# Fitting a nanobody to a RelE/ParE family toxin

How does a binder grip a surface where oily and charged side chains sit side by side? The target, a type II toxin-antitoxin system RelE/ParE family toxin from Sphaerotilaceae, poses this problem. One helix mixes Leu33, Ala37 and Leu41 with Asp34, Asp40 and Arg44, beside a strand and loop running from Trp59 to Lys65. Covering hydrophobic groups is favorable, but burying a charge without a partner is costly.

All structures and outcomes here are computed, and none is measured.

Target sequence: MRARWTREARAQLKHQVHYLAERNRQAADRLYLDAHAAADLIARHPEFGRPIDPRVREWGIGREKRYLLRYVPKALVVDIVEFWHTAQERSLPA

Starting nanobody: QVQLAESGGGLVQAGGSLRLSCAASGRTDYLAFEGWFRQAPGKERDFVAGILISYGNTYYADSVKGRFTITRDNYKNTLYLQMDSLKPEDTAVYYCKGIVLDRATLKFLDVWGQGTLVTVSS

Residues are numbered sequentially along each chain, not by an antibody scheme. CDR1, CDR2 and CDR3 are the nanobody's binding loops. Every substitution is in the binder, and each design is made from and compared with the best design so far, initially the starting nanobody.

## CDR2 and the flanking loops

Q: What happens if we change phenylalanine 33 to leucine, asparagine 57 to arginine, tyrosine 59 to valine and phenylalanine 108 to asparagine?

A: The design is predicted to bind worse. Originally, binder Phe33 covers target Leu41, and binder Phe108 covers target Leu33 and His36. Binder Tyr59 lies against target Leu41 and Trp59, hydrogen bonding to Trp59 and the Gly60 backbone. The variant has no reliable placement, perhaps because it sheds so much aromatic surface.

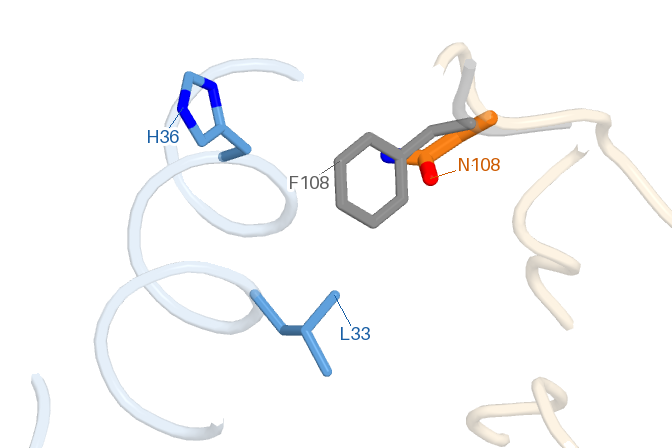
Phenylalanine 108 to asparagine, overlaid on the earlier pose near target Leu33 and His36, with the old side chain gray, the new orange and target residues blue. Each close-up shows one of several predicted models, with close polar atoms joined by dashes; a bond that most other predictions lack is treated as absent in the text.

Q: How about leucine 52 to glycine with aspartate 110 to alanine?

A: Computed binding goes down. Binder Leu52 only grazes target Asp34, Ala37, Ala38 and Ile61, while binder Asp110 forms a salt bridge with target Arg44. Alanine cannot pair with that charge and glycine may leave a gap. The resulting complex is too uncertain to tell which matters.

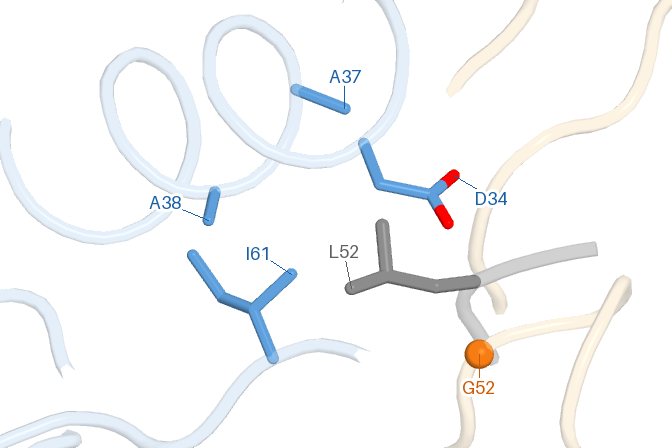
Leucine 52 to glycine beside target Asp34, Ala37, Ala38 and Ile61.

Q: What follows from alanine 32 to leucine, leucine 52 to lysine, tyrosine 55 to phenylalanine and threonine 58 to isoleucine?

A: The set is predicted to weaken binding, and no dependable pose emerges. Binder Tyr55 had rested on target Asp34, Gly62 and Arg63, and phenylalanine keeps its ring. Lys52 brings a charge into largely nonpolar surroundings, a plausible but unproven cost.

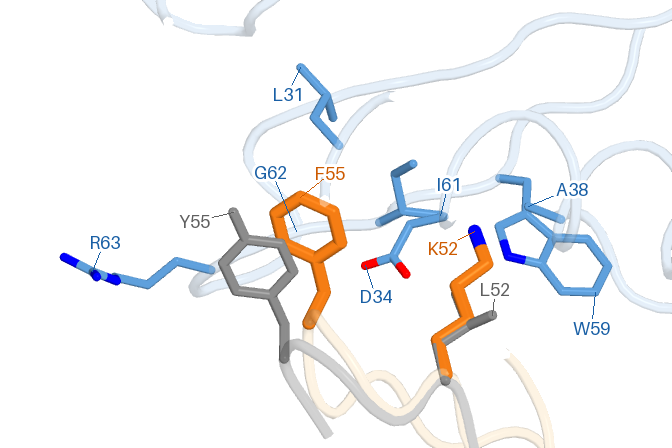
Tyrosine 55 to phenylalanine and leucine 52 to lysine, overlaid near target Asp34, Ile61 and Arg63.

Q: Suppose we change leucine 52 to asparagine, serine 54 to leucine, asparagine 57 to arginine and tyrosine 59 to tryptophan?

A: This design is also predicted to bind worse, with its position unresolved. Binder Ser54 had hydrogen bonded to target Asp34, and binder Asn57 to the backbone of target Gly62. Arg57 may additionally be repelled by target Arg63 and Lys65.

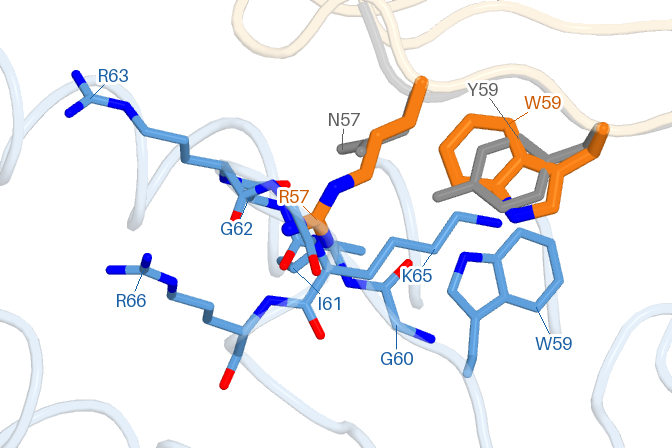
Tyrosine 59 to tryptophan and asparagine 57 to arginine, overlaid along target Trp59 to Arg66.

## The helix face and the strand edge

Q: What comes of alanine 32 to tyrosine, asparagine 57 to tyrosine, threonine 58 to tryptophan and isoleucine 99 to valine?

A: Computed binding falls. Binder Ala32 had only brushed the helix, Thr58 had no lasting contact, and Ile99 lay against target Asp40. The added rings may crowd the site, though the model cannot place the variant with confidence.

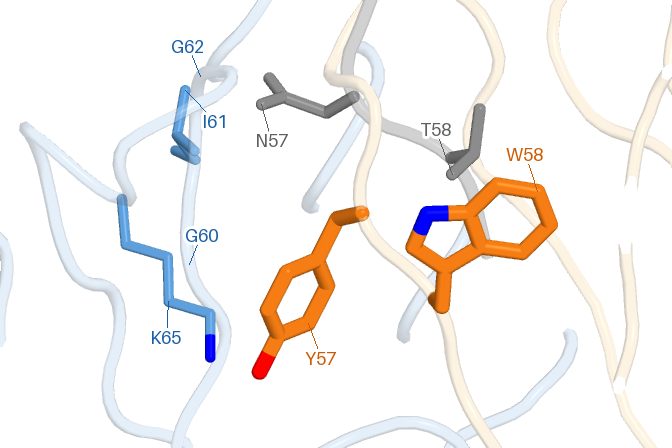
Asparagine 57 to tyrosine and threonine 58 to tryptophan near target Gly60, Gly62 and Lys65.

Q: And alanine 32 to proline, threonine 58 to tyrosine, tyrosine 59 to arginine and phenylalanine 108 to tyrosine?

A: These are predicted to weaken binding, leaving no trustworthy complex. Arginine replaces the ring that covered target Leu41 and Trp59, and proline constrains CDR1. Either could be responsible.

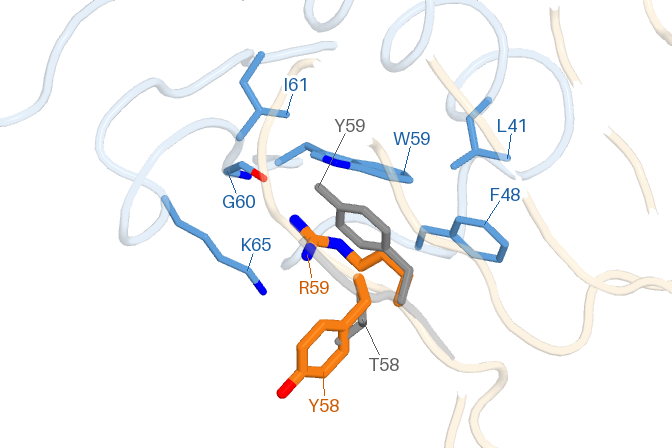
Tyrosine 59 to arginine and threonine 58 to tyrosine, overlaid near target Leu41, Trp59 and Lys65.

Q: What about alanine 32 to glutamine with serine 54 to glycine?

A: The design is predicted to bind far better, and becomes the best design so far. Binder Gln32 packs against target Leu33, which alanine scarcely reached. Position 54 gives up its contact with target Arg30 and now bonds to Asp34 through its backbone. Binder Leu52 settles against target Asp34 and binder Tyr55 reaches target Ala27, although binder Leu101 leaves target Leu33. Glycine may let CDR2 sit closer, but the two substitutions share the credit.

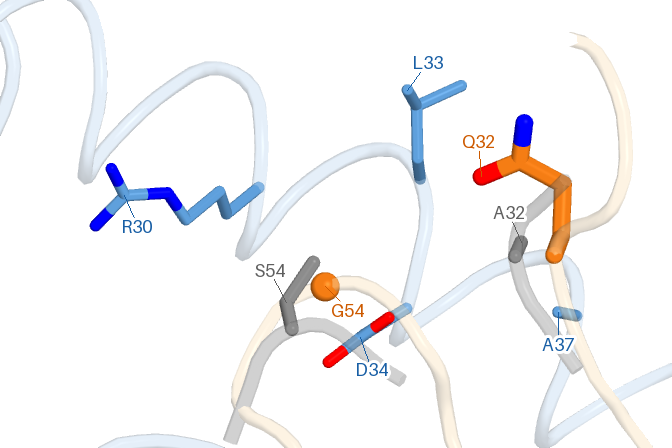
Alanine 32 to glutamine and serine 54 to glycine beside target Arg30, Leu33, Asp34 and Ala37.

Q: From there, what if we change isoleucine 53 to histidine, asparagine 57 to tyrosine, tyrosine 59 to aspartate and isoleucine 99 to arginine?

A: Computed binding drops sharply, and the pose becomes uncertain. Binder Tyr59 had packed against target Trp59 and Lys65, and binder Ile99 against target Leu41. Both are replaced by charged groups, which probably suit these surfaces poorly.

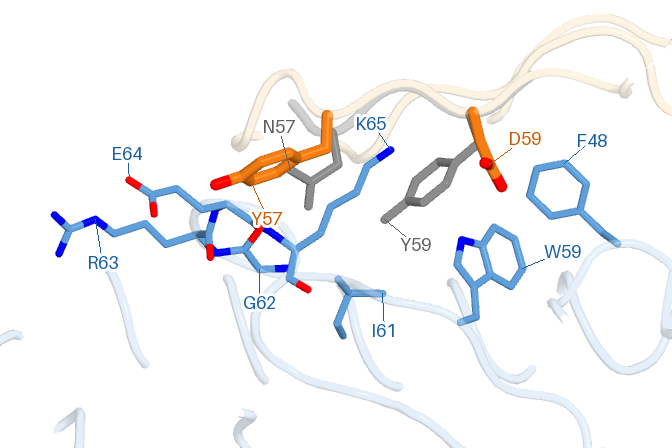
Tyrosine 59 to aspartate and asparagine 57 to tyrosine, overlaid near target Trp59, Gly62 and Lys65.

Q: How do leucine 52 to histidine, tyrosine 55 to leucine, tyrosine 59 to tryptophan and phenylalanine 108 to isoleucine fare?

A: The design is predicted to bind far worse and finds no clear position. Binder Tyr55 had spanned target Ala27, Arg30, Leu31, Gly62 and Arg63, a space leucine may underfill. His52 also puts a polar ring where leucine met target Ala37, Ala38 and Ile61.

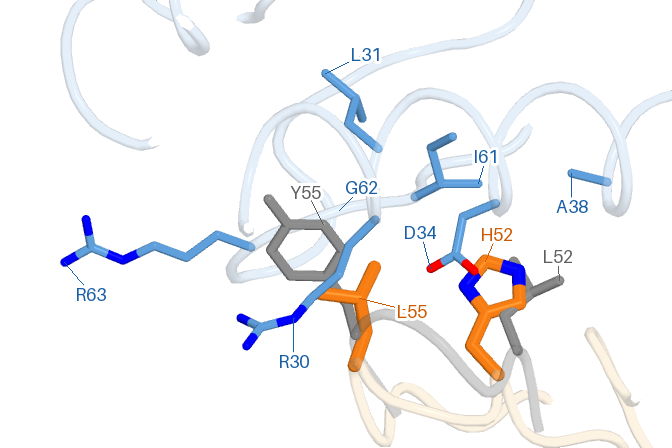
Tyrosine 55 to leucine and leucine 52 to histidine, overlaid near target Leu31, Asp34 and Ile61.

Q: What results from phenylalanine 33 to tyrosine, leucine 52 to phenylalanine, glycine 54 to methionine and aspartate 110 to glutamate?

A: They are predicted to weaken binding greatly, with no credible pose. Every side chain grows, at positions facing target Leu41, Ile61, Asp34 and Arg44 respectively. Crowding is a reasonable guess, especially where glycine's backbone had approached Asp34.

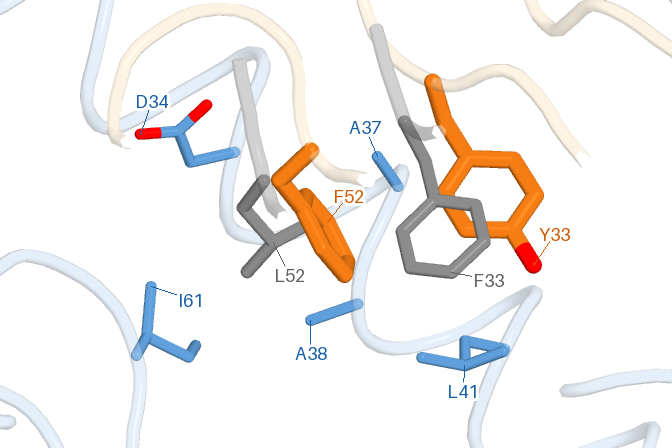
Leucine 52 to phenylalanine and phenylalanine 33 to tyrosine beside target Ala37, Leu41 and Ile61.

## The tip of CDR2

Q: What happens with isoleucine 53 to leucine, tyrosine 55 to phenylalanine and phenylalanine 108 to isoleucine?

A: Computed binding rises sharply, making this the best design so far. Binder Phe55 keeps tyrosine's packing and its backbone bond to target Asp34, losing the bond to the Ala27 backbone. Binder Ile108 lies against target Asp40, where phenylalanine met His36 and Ala37. Leu53, like its predecessor, hardly touches the target.

Elsewhere, binder Gln32 gains a hydrogen bond to target Asp34 and packs against Ala37, both of which binder Leu52 stops packing against. Binder Leu101 returns to target Leu33. The gain may come from this resettling. Phe55 and Ile108 each appeared in a poorer design earlier, so accompanying substitutions matter.

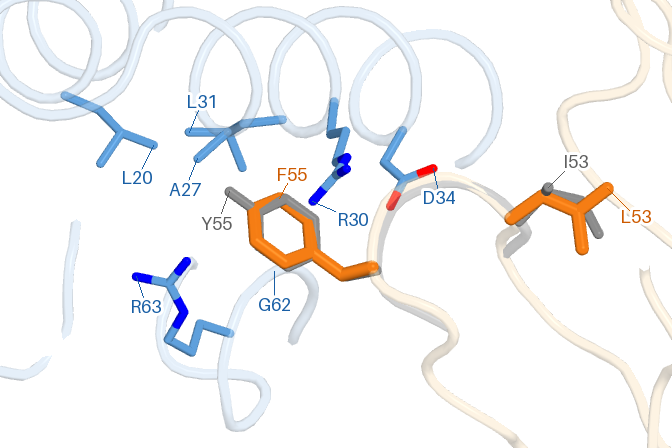
Tyrosine 55 to phenylalanine and isoleucine 53 to leucine near target Ala27, Leu31, Asp34 and Arg63.

Q: What about glycine 54 to threonine with aspartate 110 to leucine?

A: The pair is predicted to bind far worse, and its placement is unreliable. Leucine cannot form the salt bridge to target Arg44, and a branched threonine may obstruct the backbone's approach to target Asp34.

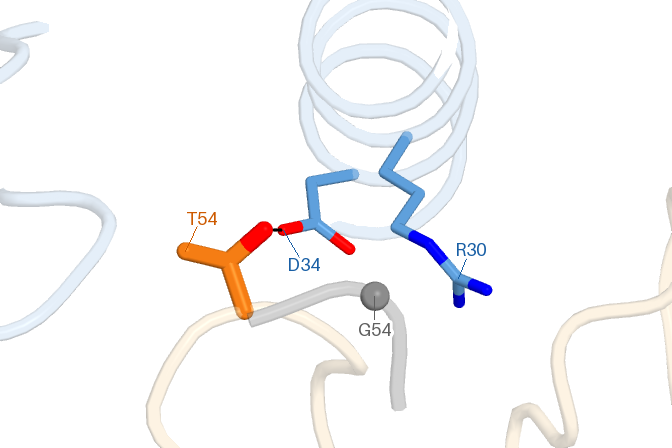
Glycine 54 to threonine beside target Arg30 and Asp34.

Q: Suppose we change glutamine 32 to alanine, phenylalanine 55 to tyrosine and isoleucine 108 to phenylalanine?

A: These reversions are predicted to weaken binding greatly. Ala32 still touches target Leu33 but loses Ala37 and the bond to Asp34. Tyr55 regains its bond to target Ala27, and Phe108 moves onto target Leu33 and His36. Meanwhile, binder Arg103 leaves target Leu33, and binder Leu106 leaves target Tyr32 and His36. Gly54 and Leu53 remain, so they alone do not sustain the predicted gains.

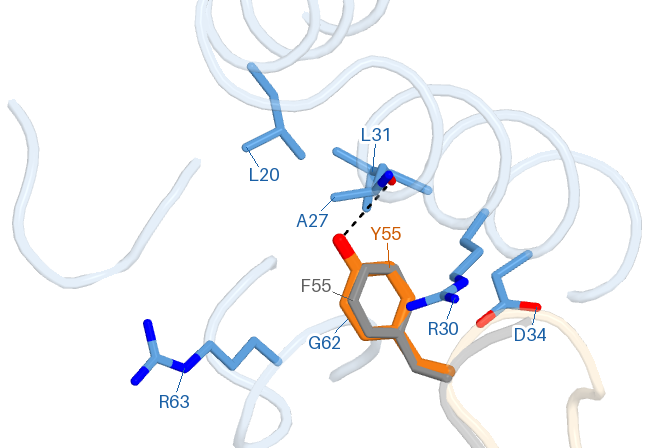
Phenylalanine 55 to tyrosine among target Ala27, Arg30, Leu31 and Arg63.

Q: And glycine 54 to threonine, phenylalanine 55 to leucine and tyrosine 59 to threonine?

A: Computed binding goes down, and the nanobody docks differently. Binder Thr54 trades target Asp34 for Gly60 and Gly62, Leu55 moves to target Arg50 and Glu58, and Thr59 merely skims target Glu47 and Phe48. The original CDR2 residues probably help fix the orientation.

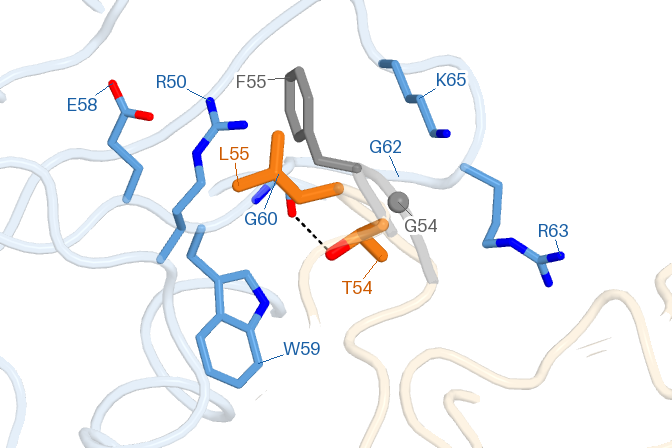
Phenylalanine 55 to leucine and glycine 54 to threonine near target Arg50, Glu58 and Gly60, with the old binder overlaid on the new pose.

## CDR3 along the helix

Q: What follows from isoleucine 99 to leucine with leucine 106 to glycine?

A: The design is predicted to bind worse. Binder Leu99 slips off target Leu41, and Gly106 loses leucine's hold on target Tyr32 and His36. Binder Gln32 also loses its bond to target Asp34, and binder Leu101 leaves target Leu33, suggesting that the loosening spreads.

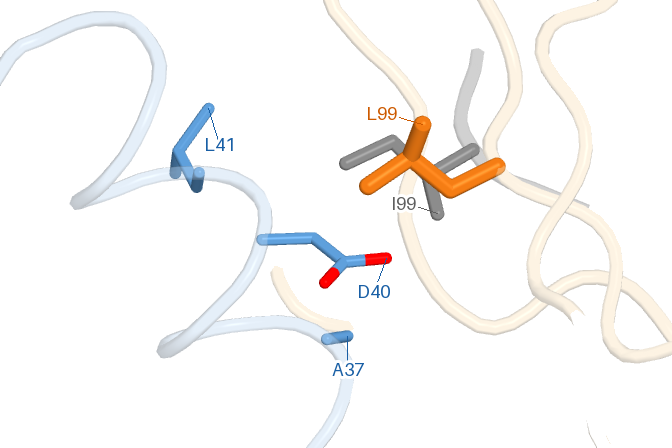
Isoleucine 99 to leucine beside target Ala37, Asp40 and Leu41.

Q: How about asparagine 57 to threonine, isoleucine 99 to leucine, leucine 101 to isoleucine and aspartate 102 to asparagine?

A: The set is predicted to strengthen binding, and becomes the best design so far. Binder Thr57 preserves the contacts with target Gly62 and Lys65, Leu99 covers target Leu41, and Ile101 covers target Leu33. Position 102 still has no steady partner, and binder Asp110 stops packing against target Arg44 but keeps the salt bridge. The contacts do not explain the gain. Leu99 is tolerated here, which casts suspicion on Gly106 in the previous design.

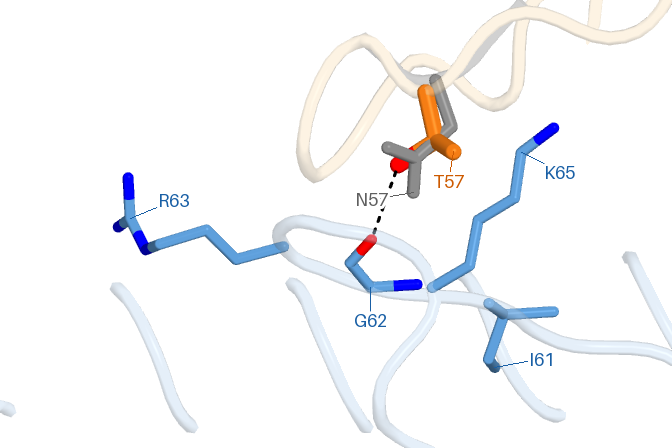
Asparagine 57 to threonine beside target Gly62 and Lys65.

Q: What comes of leucine 52 to phenylalanine, isoleucine 101 to leucine, leucine 106 to glycine and isoleucine 108 to phenylalanine?

A: Computed binding declines. Binder Phe52 reaches target Asp34, Ala37, Ala38 and Leu41 while leaving Ile61, and Phe108 spreads onto target His36 and Ala37. However, Gly106 again abandons target Tyr32 and His36, binder Leu101 and Arg103 fall away from target Leu33, and binder Gln32 loses its bond to target Asp34. The new packing apparently fails to compensate.

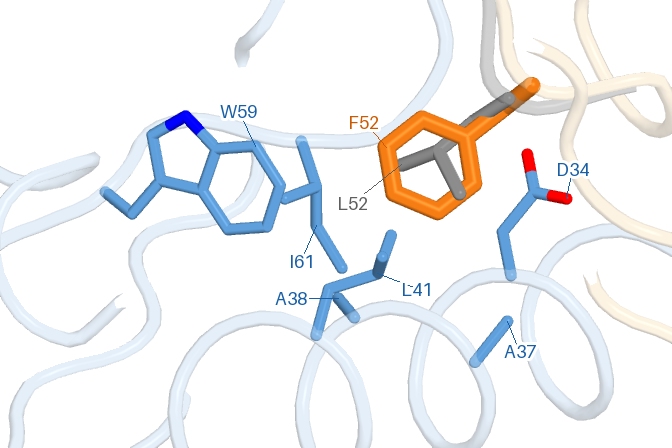
Leucine 52 to phenylalanine among target Asp34, Ala37, Leu41 and Trp59.

Q: What if we change glycine 54 to glutamine, phenylalanine 55 to proline, leucine 99 to arginine and leucine 106 to arginine?

A: The design is predicted to bind far worse, with no convincing pose. Proline removes both the ring and the backbone NH, a likely donor to target Asp34. The arginines put charges where leucines covered target Leu41, Tyr32 and His36.

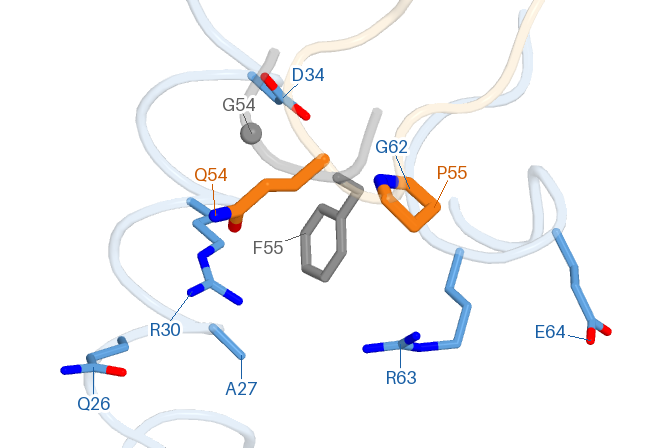
Phenylalanine 55 to proline and glycine 54 to glutamine, overlaid near target Arg30, Asp34 and Arg63.

## The whole interface

The best design overall carries Gln32, Leu53, Gly54, Phe55, Thr57, Leu99, Ile101, Asn102 and Ile108. It is predicted to bind far better than the start, with a confidently modelled interface.

Final nanobody: QVQLAESGGGLVQAGGSLRLSCAASGRTDYLQFEGWFRQAPGKERDFVAGILLGFGTTYYADSVKGRFTITRDNYKNTLYLQMDSLKPEDTAVYYCKGLVINRATLKILDVWGQGTLVTVSS

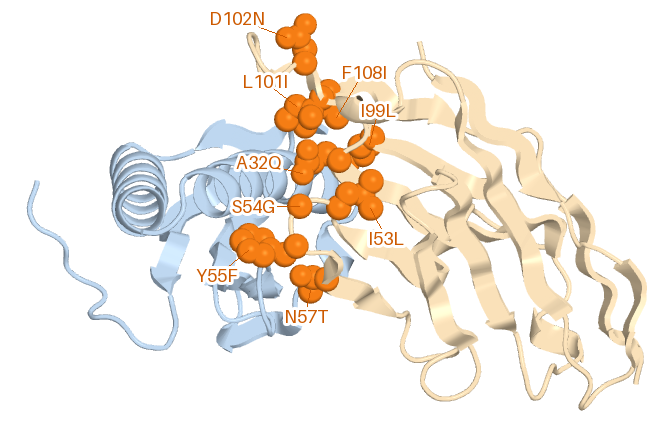
The final complex, with the target pale blue, the binder pale orange and substituted side chains as orange spheres.

What does this target want? Since substitutions came in groups, the evidence supports combinations more than single residues. The predictions favor surrounding target Asp34 with hydrogen bonds from binder Gln32 and the backbones of Gly54 and Phe55, whose ring sits between the helix and the Gly62–Arg63 loop. Along the strand and loop, they favor a small polar residue at binder position 57, tyrosine at 59 and leucine at 52.

On the helix, the favored pattern is hydrophobic cover: binder Phe33 and Leu99 over target Leu41, Ile101 over target Leu33, Leu106 over target Tyr32 and His36, and Ile108 beside target Asp40. Binder Asp110 supplies the opposite charge for target Arg44.

The predictions argue against bulk at binder position 54, losing the rings at 55 or 59, putting charges at 52, 59 or 99, stripping the side chain from 106, and replacing Asp110. Extra packing is not favored when it comes with the loss of these contacts.